The target is an endonuclease domain-containing protein from Micrococcaceae.

Target sequence: MTARAAVELLRPGVDSPPESRLRLLIHNAGLPEPEVNQWIAGPDGRAISRPDLQYRRLRIALEYEGEHHLLDPAQWHRDIERDDRLRQVGWVVLRFTKKHLRQENAPATVEKIRRTLLDRGWRPGQSV

Starting nanobody, numbered sequentially along the chain: EVQLVESGGGLVQAGGSLRLSCVASGISVDVNLLAWYRQPPGNERDWVATIYDDRIKYADSVKGRFTVSRDNAKNTLYLQMNSLEPEDTATYYCWDRSSNIWGQGTLVTVSS

Computed backbone of the complex, before any changes:
Amino acid sequence: MTARAAVELLRPGVDSPPESRLRLLIHNAGLPEPEVNQWIAGPDGRAISRPDLQYRRLRIALEYEGEHHLLDPAQWHRDIERDDRLRQVGWVVLRFTKKHLRQENAPATVEKIRRTLLDRGWRPGQSV
Amino acid sequence: EVQLVESGGGLVQAGGSLRLSCVASGISVDVNLLAWYRQPPGNERDWVATIYDDRIKYADSVKGRFTVSRDNAKNTLYLQMNSLEPEDTATYYCWDRSSNIWGQGTLVTVSS
């Protein structure tokens, strides 16, 4: 069974990993399919980040923030610096927590992603 | 678009109190992980406090003196600062984890 097929058999919020739930949320909302776990490099060719999901052409990175280190300010320092480097090369970075993926908050999360896609030049019916 | 606007800073004597506000748009203070940071003159930004869902954490240096709260109807985050000390002098920022967006900051000066 492929990883894709396993994800499609899972029910939202029951057995799926949180980052897979973000990808499923995007899919079910009819938004373009993002690339998964791909490295982003700076102009010097050095790796900057490997976000969970990305839209490379539009320079949008999406990250899921796991609960293990969610309230750890020391970890935030590293993330802030990495995100700032991405922004310096034209990327927008969005981070989502478990609460953003809850059923009551999912429509707002989808709308945030859709708005970001539109702001970066995507239009409905276009591939990315 | 995410925008965070701090206010309420000013000059206060040691031992005094101040309440800072951070009015948010483009995010929900009820949903998002938000934090207060401060930057003392000539120094790096330091973490002060965090609120996420029903959890609030404070830096040891402010624990017991500062209180975070929010008003969901106004989409506003608050920092109540009591028993202020000269070492609390800084520009105070609110920060949204999801977007990594900072407010413009509000200056707090605590005189001896």

All structures and binding effects described here are model predictions, not experimental findings.

The first mutant changes nanobody tyrosine 52 to asparagine in CDR2 and serine 98 to leucine in CDR3. Tyr52 rests against target Leu70 and hydrogen-bonds to Thr97 and the Lys99 backbone, while Ser98 pairs with the backbone of target Arg95. For this mutant, the predicted affinity declines. It cannot be placed reliably on the target, so loss of aromatic packing is only a possible cause.

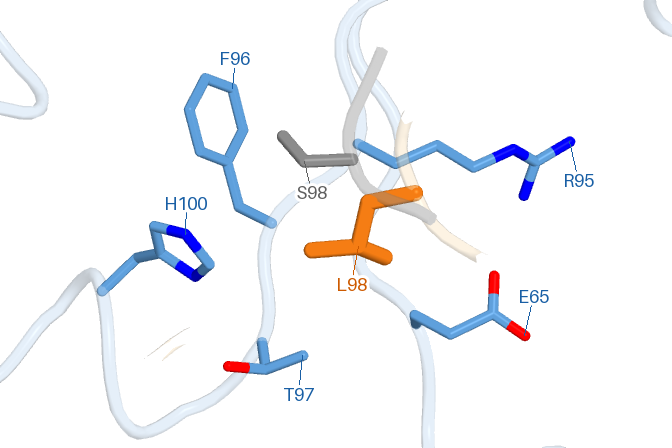
Serine 98 to leucine, with the old side chain gray, the new one orange, and target residues including Arg95, Phe96 and His100 blue. These views use one predicted model apiece and draw its polar contacts as dashes; only those that persist from model to model count as bonds in the text.

The next mutant combines leucine 33 to tryptophan in CDR1, lysine 57 to isoleucine in CDR2 and tryptophan 95 to valine in CDR3. On the target, Leu33 touches Leu70 and Trp76, Lys57 bonds to the Leu71 backbone, and Trp95 covers Trp76 and Ile80. Owing to these substitutions, the modelled complex weakens. Its geometry is uncertain, but redistributing bulk around target Trp76 may spoil the fit.

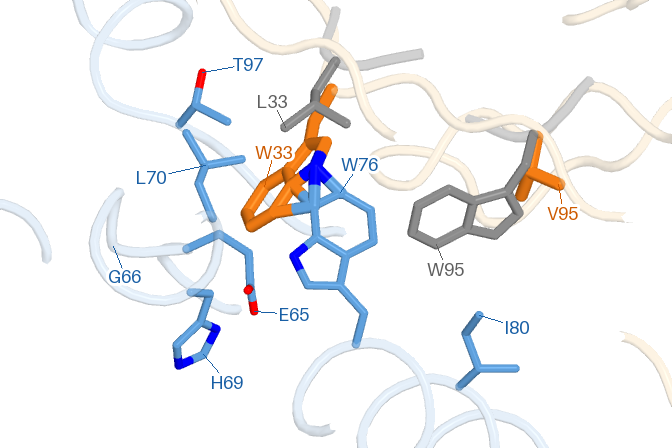
Leucine 33 to tryptophan and tryptophan 95 to valine, near target Leu70, Trp76 and Ile80.

Leucine 33 to threonine, tyrosine 52 to leucine and arginine 97 to serine come together. The first two positions meet target Leu70, and Arg97 in CDR3 forms salt bridges with target Glu65 and Asp79. This mutant is expected to bind more weakly than the parent sequence, still the starting nanobody. No dependable arrangement emerges, although serine's inability to balance those acidic residues may contribute.

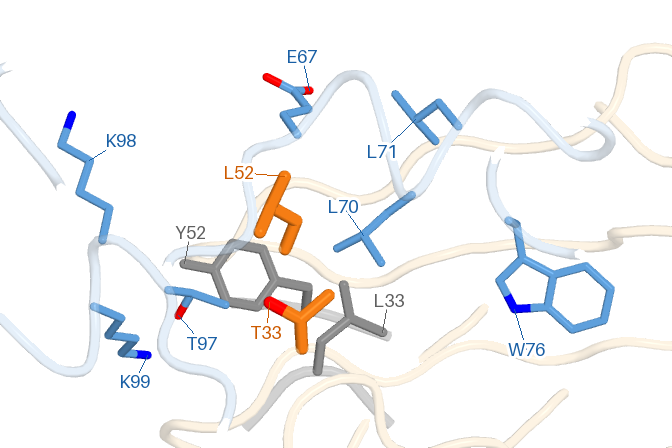
Tyrosine 52 to leucine and leucine 33 to threonine, near target Leu70, Trp76 and Thr97.

Another mutant changes arginine 55 to glutamate in CDR2 and serine 98 to glycine. Arg55 pairs with target Glu67 and touches Leu71, while Ser98 bonds to the target strand at Arg95. For this mutant, predicted binding deteriorates. The new contacts are unresolved, leaving charge repulsion and a floppier CDR3 as conjectures.

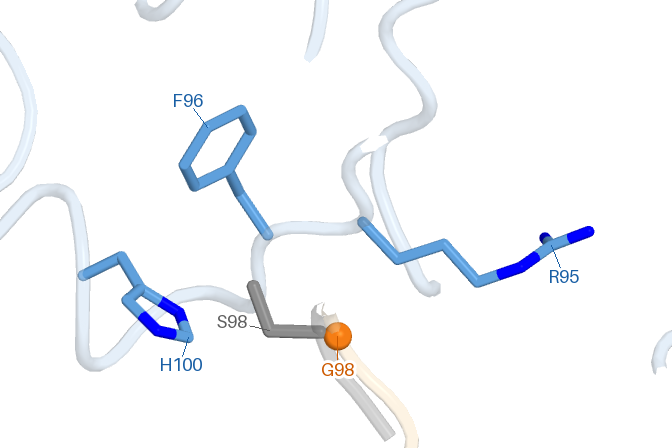
Serine 98 to glycine, near target Arg95, Phe96 and His100.

Within CDR1, valine 31 to leucine accompanies leucine 33 to lysine. Val31 lies against target His100 and Asn105, and Leu33 against target Leu70 and Trp76. Following these substitutions, the target is predicted to be bound less well than by the parent sequence. The binding mode is unclear, but lysine's charge could be costly on a nonpolar patch.

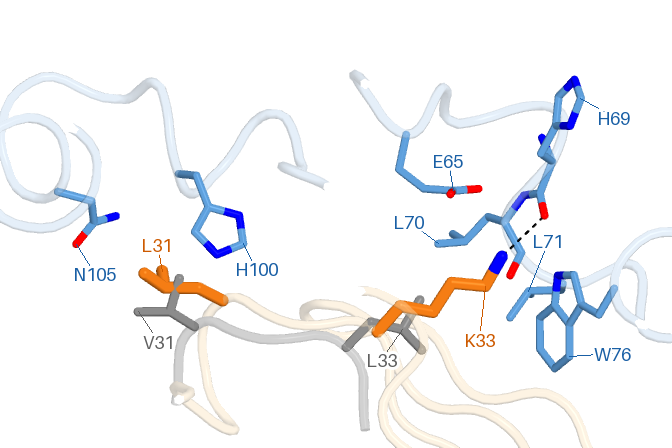
Leucine 33 to lysine and valine 31 to leucine, near target Leu70, Trp76, His100 and Asn105.

Leucine 33 to phenylalanine and serine 98 to tyrosine put rings in place of the side chains facing target Trp76 and the Arg95 backbone. For this mutant, the computed affinity falls steeply. Crowding is conceivable, but there is no trustworthy structure to show it. The starting nanobody remains the parent sequence.

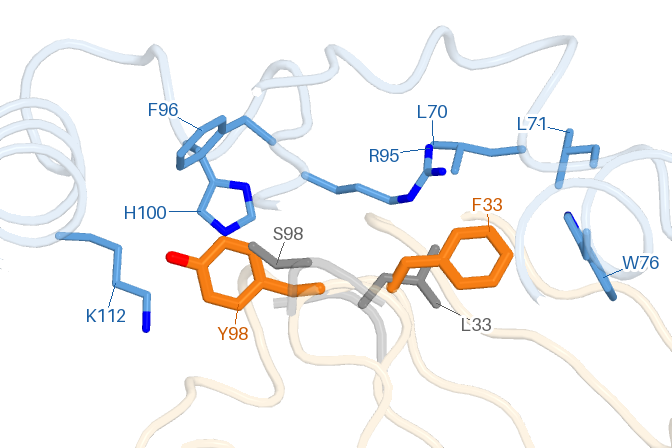
Serine 98 to tyrosine and leucine 33 to phenylalanine, near target Leu70, Trp76 and Arg95.

The next mutant changes threonine 50 to tyrosine in CDR2, with serine 98 to asparagine and serine 99 to asparagine in CDR3. Thr50 touches target Trp76, and the serines hydrogen-bond to target Arg95 and Arg87, respectively. Owing to these substitutions, the modelled complex strengthens greatly, and all three are carried forward.

Tyr50 spreads over target Leu71, Pro73 and Trp76 and bonds to the Leu71 backbone. Asn98 preserves the strand pairing and reaches target His100, whereas Asn99 only grazes the surface. Nanobody Ala35 and Tyr37 now meet target Trp76, although Tyr52 and Lys57 lose their bonds to the target backbone. Broader packing plausibly helps, but no single substitution can be credited.

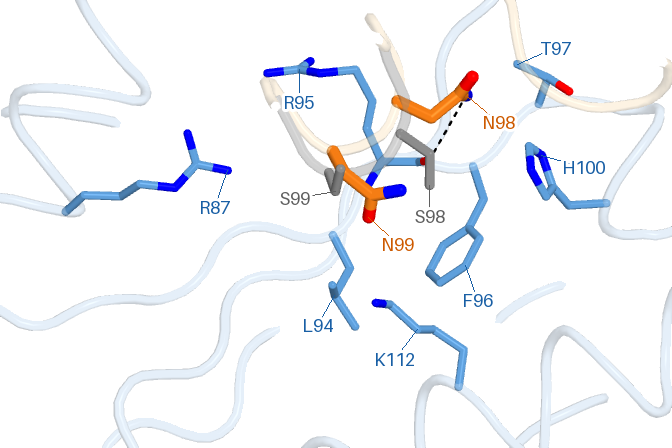
Serine 98 to asparagine and serine 99 to asparagine, near target Arg87, Arg95, His100 and Lys112.

In this parent sequence, tyrosine 52 to phenylalanine is paired with asparagine 100 to serine in CDR3. Tyr52 lies against target Leu70, Leu71 and Lys99, and Asn100 bonds to target Asp84. The mutant is expected to bind more strongly, and both substitutions are kept. Phe52 contacts target Leu70 and Thr97, while Ser100 hydrogen-bonds to target Asp83 and Arg87. Nanobody Asn99 gains a bond to target Lys112, and framework Tyr37 reaches target Ile80. The tyrosine hydroxyl seems dispensable, and the shorter serine may fit the target helix more closely.

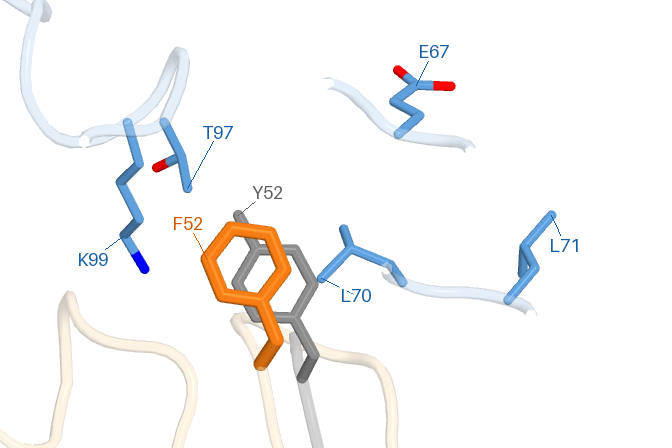
Tyrosine 52 to phenylalanine, near target Leu70, Leu71, Thr97 and Lys99.

Phenylalanine 52 to leucine and asparagine 99 to lysine replace the ring beside target Leu70 and Thr97 and the amide bonded to target Lys112. For this mutant, predicted binding deteriorates sharply. Leu52 retains only the Leu70 contact, and Lys99 leans on target Leu94 without the former hydrogen bond. Reduced packing and a positive charge near Lys112 may both matter.

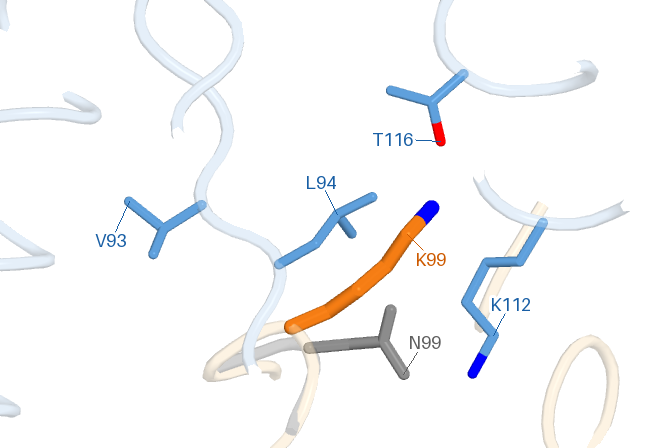
Asparagine 99 to lysine, near target Val93, Leu94 and Lys112.

Arginine 55 to tryptophan, lysine 57 to tyrosine and asparagine 98 to tryptophan follow. Arg55 rests on target Leu71, which Lys57 now only brushes, and Asn98 engages target Arg95 and His100. After these substitutions, the target is predicted to be bound far less well than by the parent sequence. No clear binding geometry is found, though tryptophan may be too bulky beside the target strand.

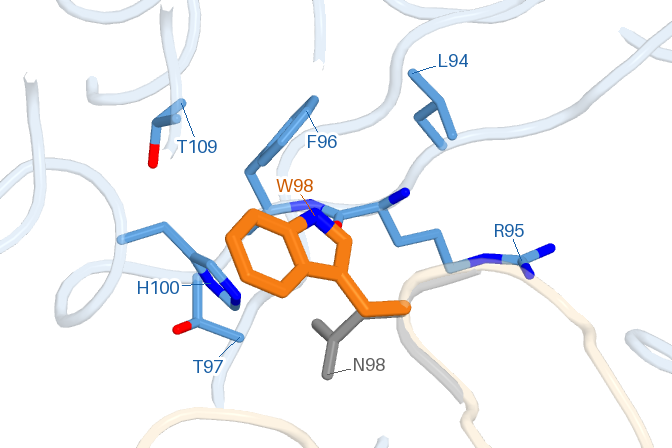
Asparagine 98 to tryptophan, laid onto the pose of the parent sequence, near target Arg95, Phe96 and His100.

The next mutant changes leucine 33 to valine and lysine 57 to glutamate. Leu33 sits against target Leu70 and Trp76, while Lys57 makes only marginal contact. For this mutant, the predicted affinity improves, and it becomes the parent sequence. Val33 keeps both nonpolar partners, Glu57 has no persistent partner, and nanobody Arg97 gains a backbone hydrogen bond to target Arg95. A smaller residue at 33 may let CDR3 settle, but an effect of the charge reversal cannot be excluded.

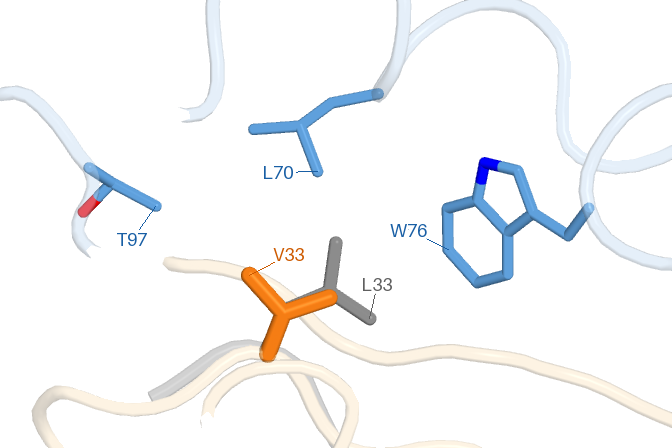
Leucine 33 to valine, near target Leu70, Trp76 and Thr97.

Valine 33 to isoleucine, arginine 97 to histidine and asparagine 99 to glycine are then combined. On the target, Val33 touches Leu70 and Trp76, Arg97 bridges Glu65 and Asp79, and Asn99 bonds to Lys112. Owing to these substitutions, the modelled complex weakens greatly. Ile33 adds contact with target Thr97, but His97 forms neither salt bridge and Gly99 loses the Lys112 bond. These polar losses probably outweigh the added packing.

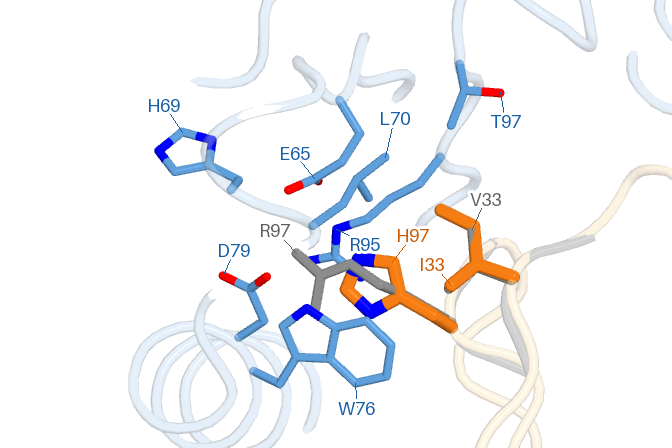
Arginine 97 to histidine and valine 33 to isoleucine, near target Glu65, Trp76, Asp79 and Arg95.

Valine 33 to leucine comes with tyrosine 50 to aspartate. Both old residues touch target Trp76, and Tyr50 also covers target Pro73 and now bonds to the Leu70 backbone. This mutant is expected to bind far more weakly than the parent sequence. Leu33 keeps valine's partners, Asp50 touches only Trp76, and nanobody Arg97 loses its backbone bond. A carboxylate against a nonpolar surface is a likely liability, possibly compounded by the return to leucine.

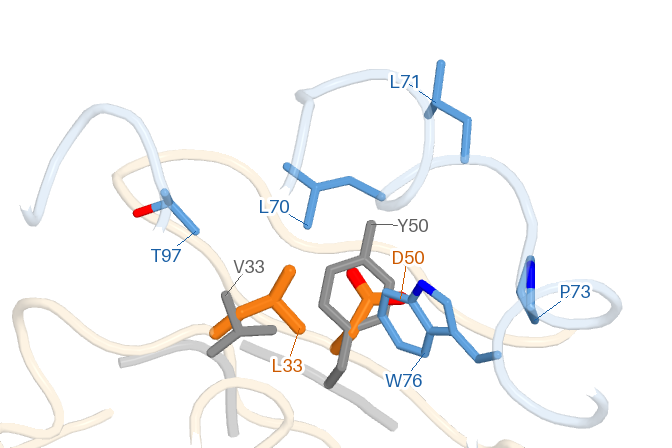
Tyrosine 50 to aspartate and valine 33 to leucine, near target Leu70, Pro73 and Trp76.

Arginine 55 to phenylalanine and serine 100 to aspartate alter the residue beside target Leu71 and the one bonded to target Asp83 and Arg87. For this mutant, computed binding deteriorates severely. Phe55 still touches Leu71, and Asp100 forms a salt bridge with Arg87, but the Asp83 bond disappears. Nanobody Tyr37, Tyr50 and Arg97 also lose contacts, suggesting that an acid near Asp83 may unsettle the wider interface.

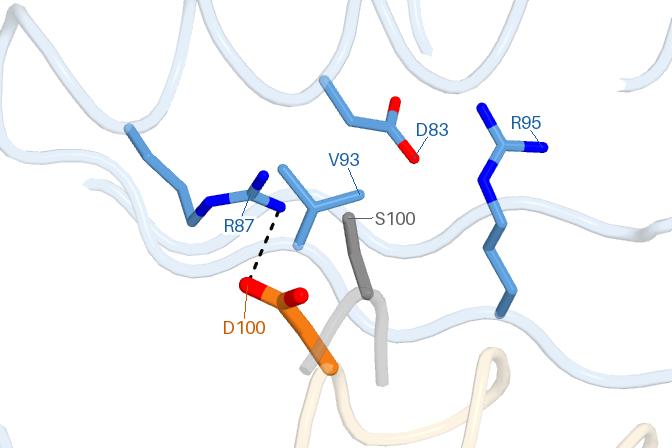
Serine 100 to aspartate, near target Asp83, Arg87 and Arg95.

Valine 33 to asparagine and tyrosine 50 to threonine revisit the residues covering target Leu70, Pro73 and Trp76. Following these substitutions, the target is predicted to be bound about as well as by the parent sequence, which is retained. Asn33 keeps valine's contacts, Thr50 touches only Trp76, and nanobody Ala35 and Phe52 gain contact with target Trp76 and Leu71, respectively. Tyrosine thus appears replaceable in this setting, perhaps because its neighbours compensate.

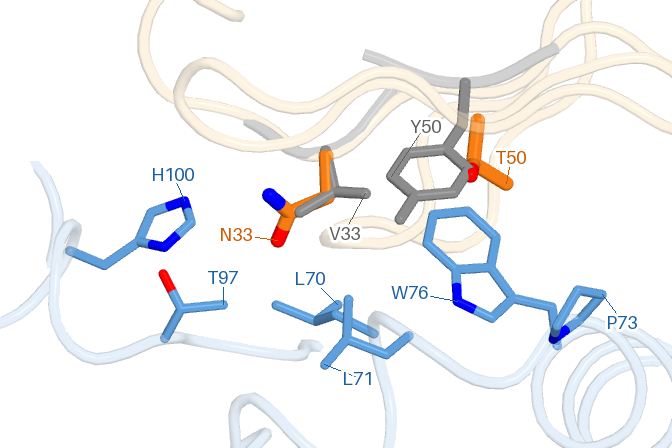
Valine 33 to asparagine and tyrosine 50 to threonine, near target Leu70, Leu71, Pro73 and Trp76.

Another mutant pairs phenylalanine 52 to leucine with serine 100 to asparagine. Phe52 rests on target Leu70, and Ser100 links target Asp83 and Arg87. For this mutant, the predicted affinity declines steeply. Leu52 still meets Leu70, but Asn100 bonds to target Asp84 instead, and nanobody Tyr37, Tyr50 and Arg97 each lose an interaction. The missing ring, the longer side chain at 100, or both may shift the fit.

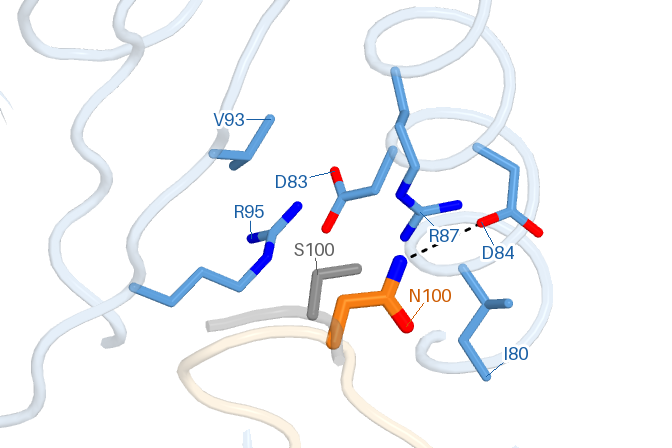
Serine 100 to asparagine, near target Asp83, Asp84 and Arg87.

The best design carries Val33, Tyr50, Phe52, Glu57, Asn98, Asn99 and Ser100. Its interface is modelled with confidence, and its predicted binding is far better than that of the starting nanobody.

Final sequence: EVQLVESGGGLVQAGGSLRLSCVASGISVDVNVLAWYRQPPGNERDWVAYIFDDRIEYADSVKGRFTVSRDNAKNTLYLQMNSLEPEDTATYYCWDRNNSIWGQGTLVTVSS

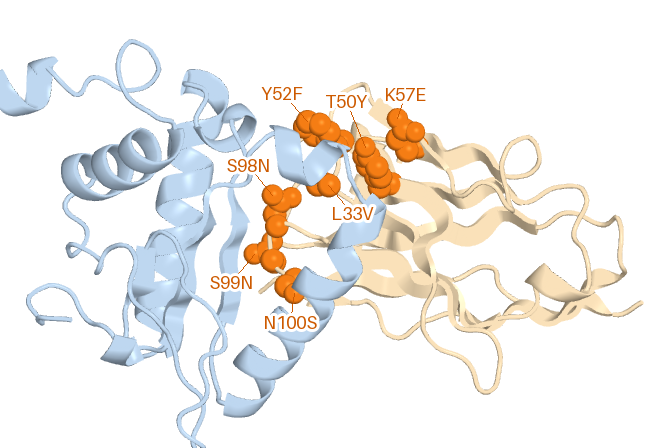
The whole final complex, with the target pale blue, the nanobody pale orange and the side chains that differ from the start as orange spheres.

The predictions favor a binder that covers target Leu70, Pro73, Trp76 and Ile80 with uncharged side chains. On the nanobody, this means a compact residue at 33 and an aromatic ring at 52, supported by Tyr37, Trp47 and Trp95. Tyrosine at 50 serves well with valine at 33, although threonine with asparagine does about equally well. The favored CDR3 supplies polar partners: arginine at 97 for target Glu65 and Asp79, a modest polar residue at 98 for the Arg95 backbone, asparagine at 99 for Lys112, and serine at 100 for Asp83 and Arg87.

Because every mutant combines substitutions, these individual preferences remain inferences. With that limit, the predictions disfavor large rings at 33, 55 or 98, lysine at 33 or 99, aspartate at 50 or 100, leucine at 52, and removal of the arginine at 97.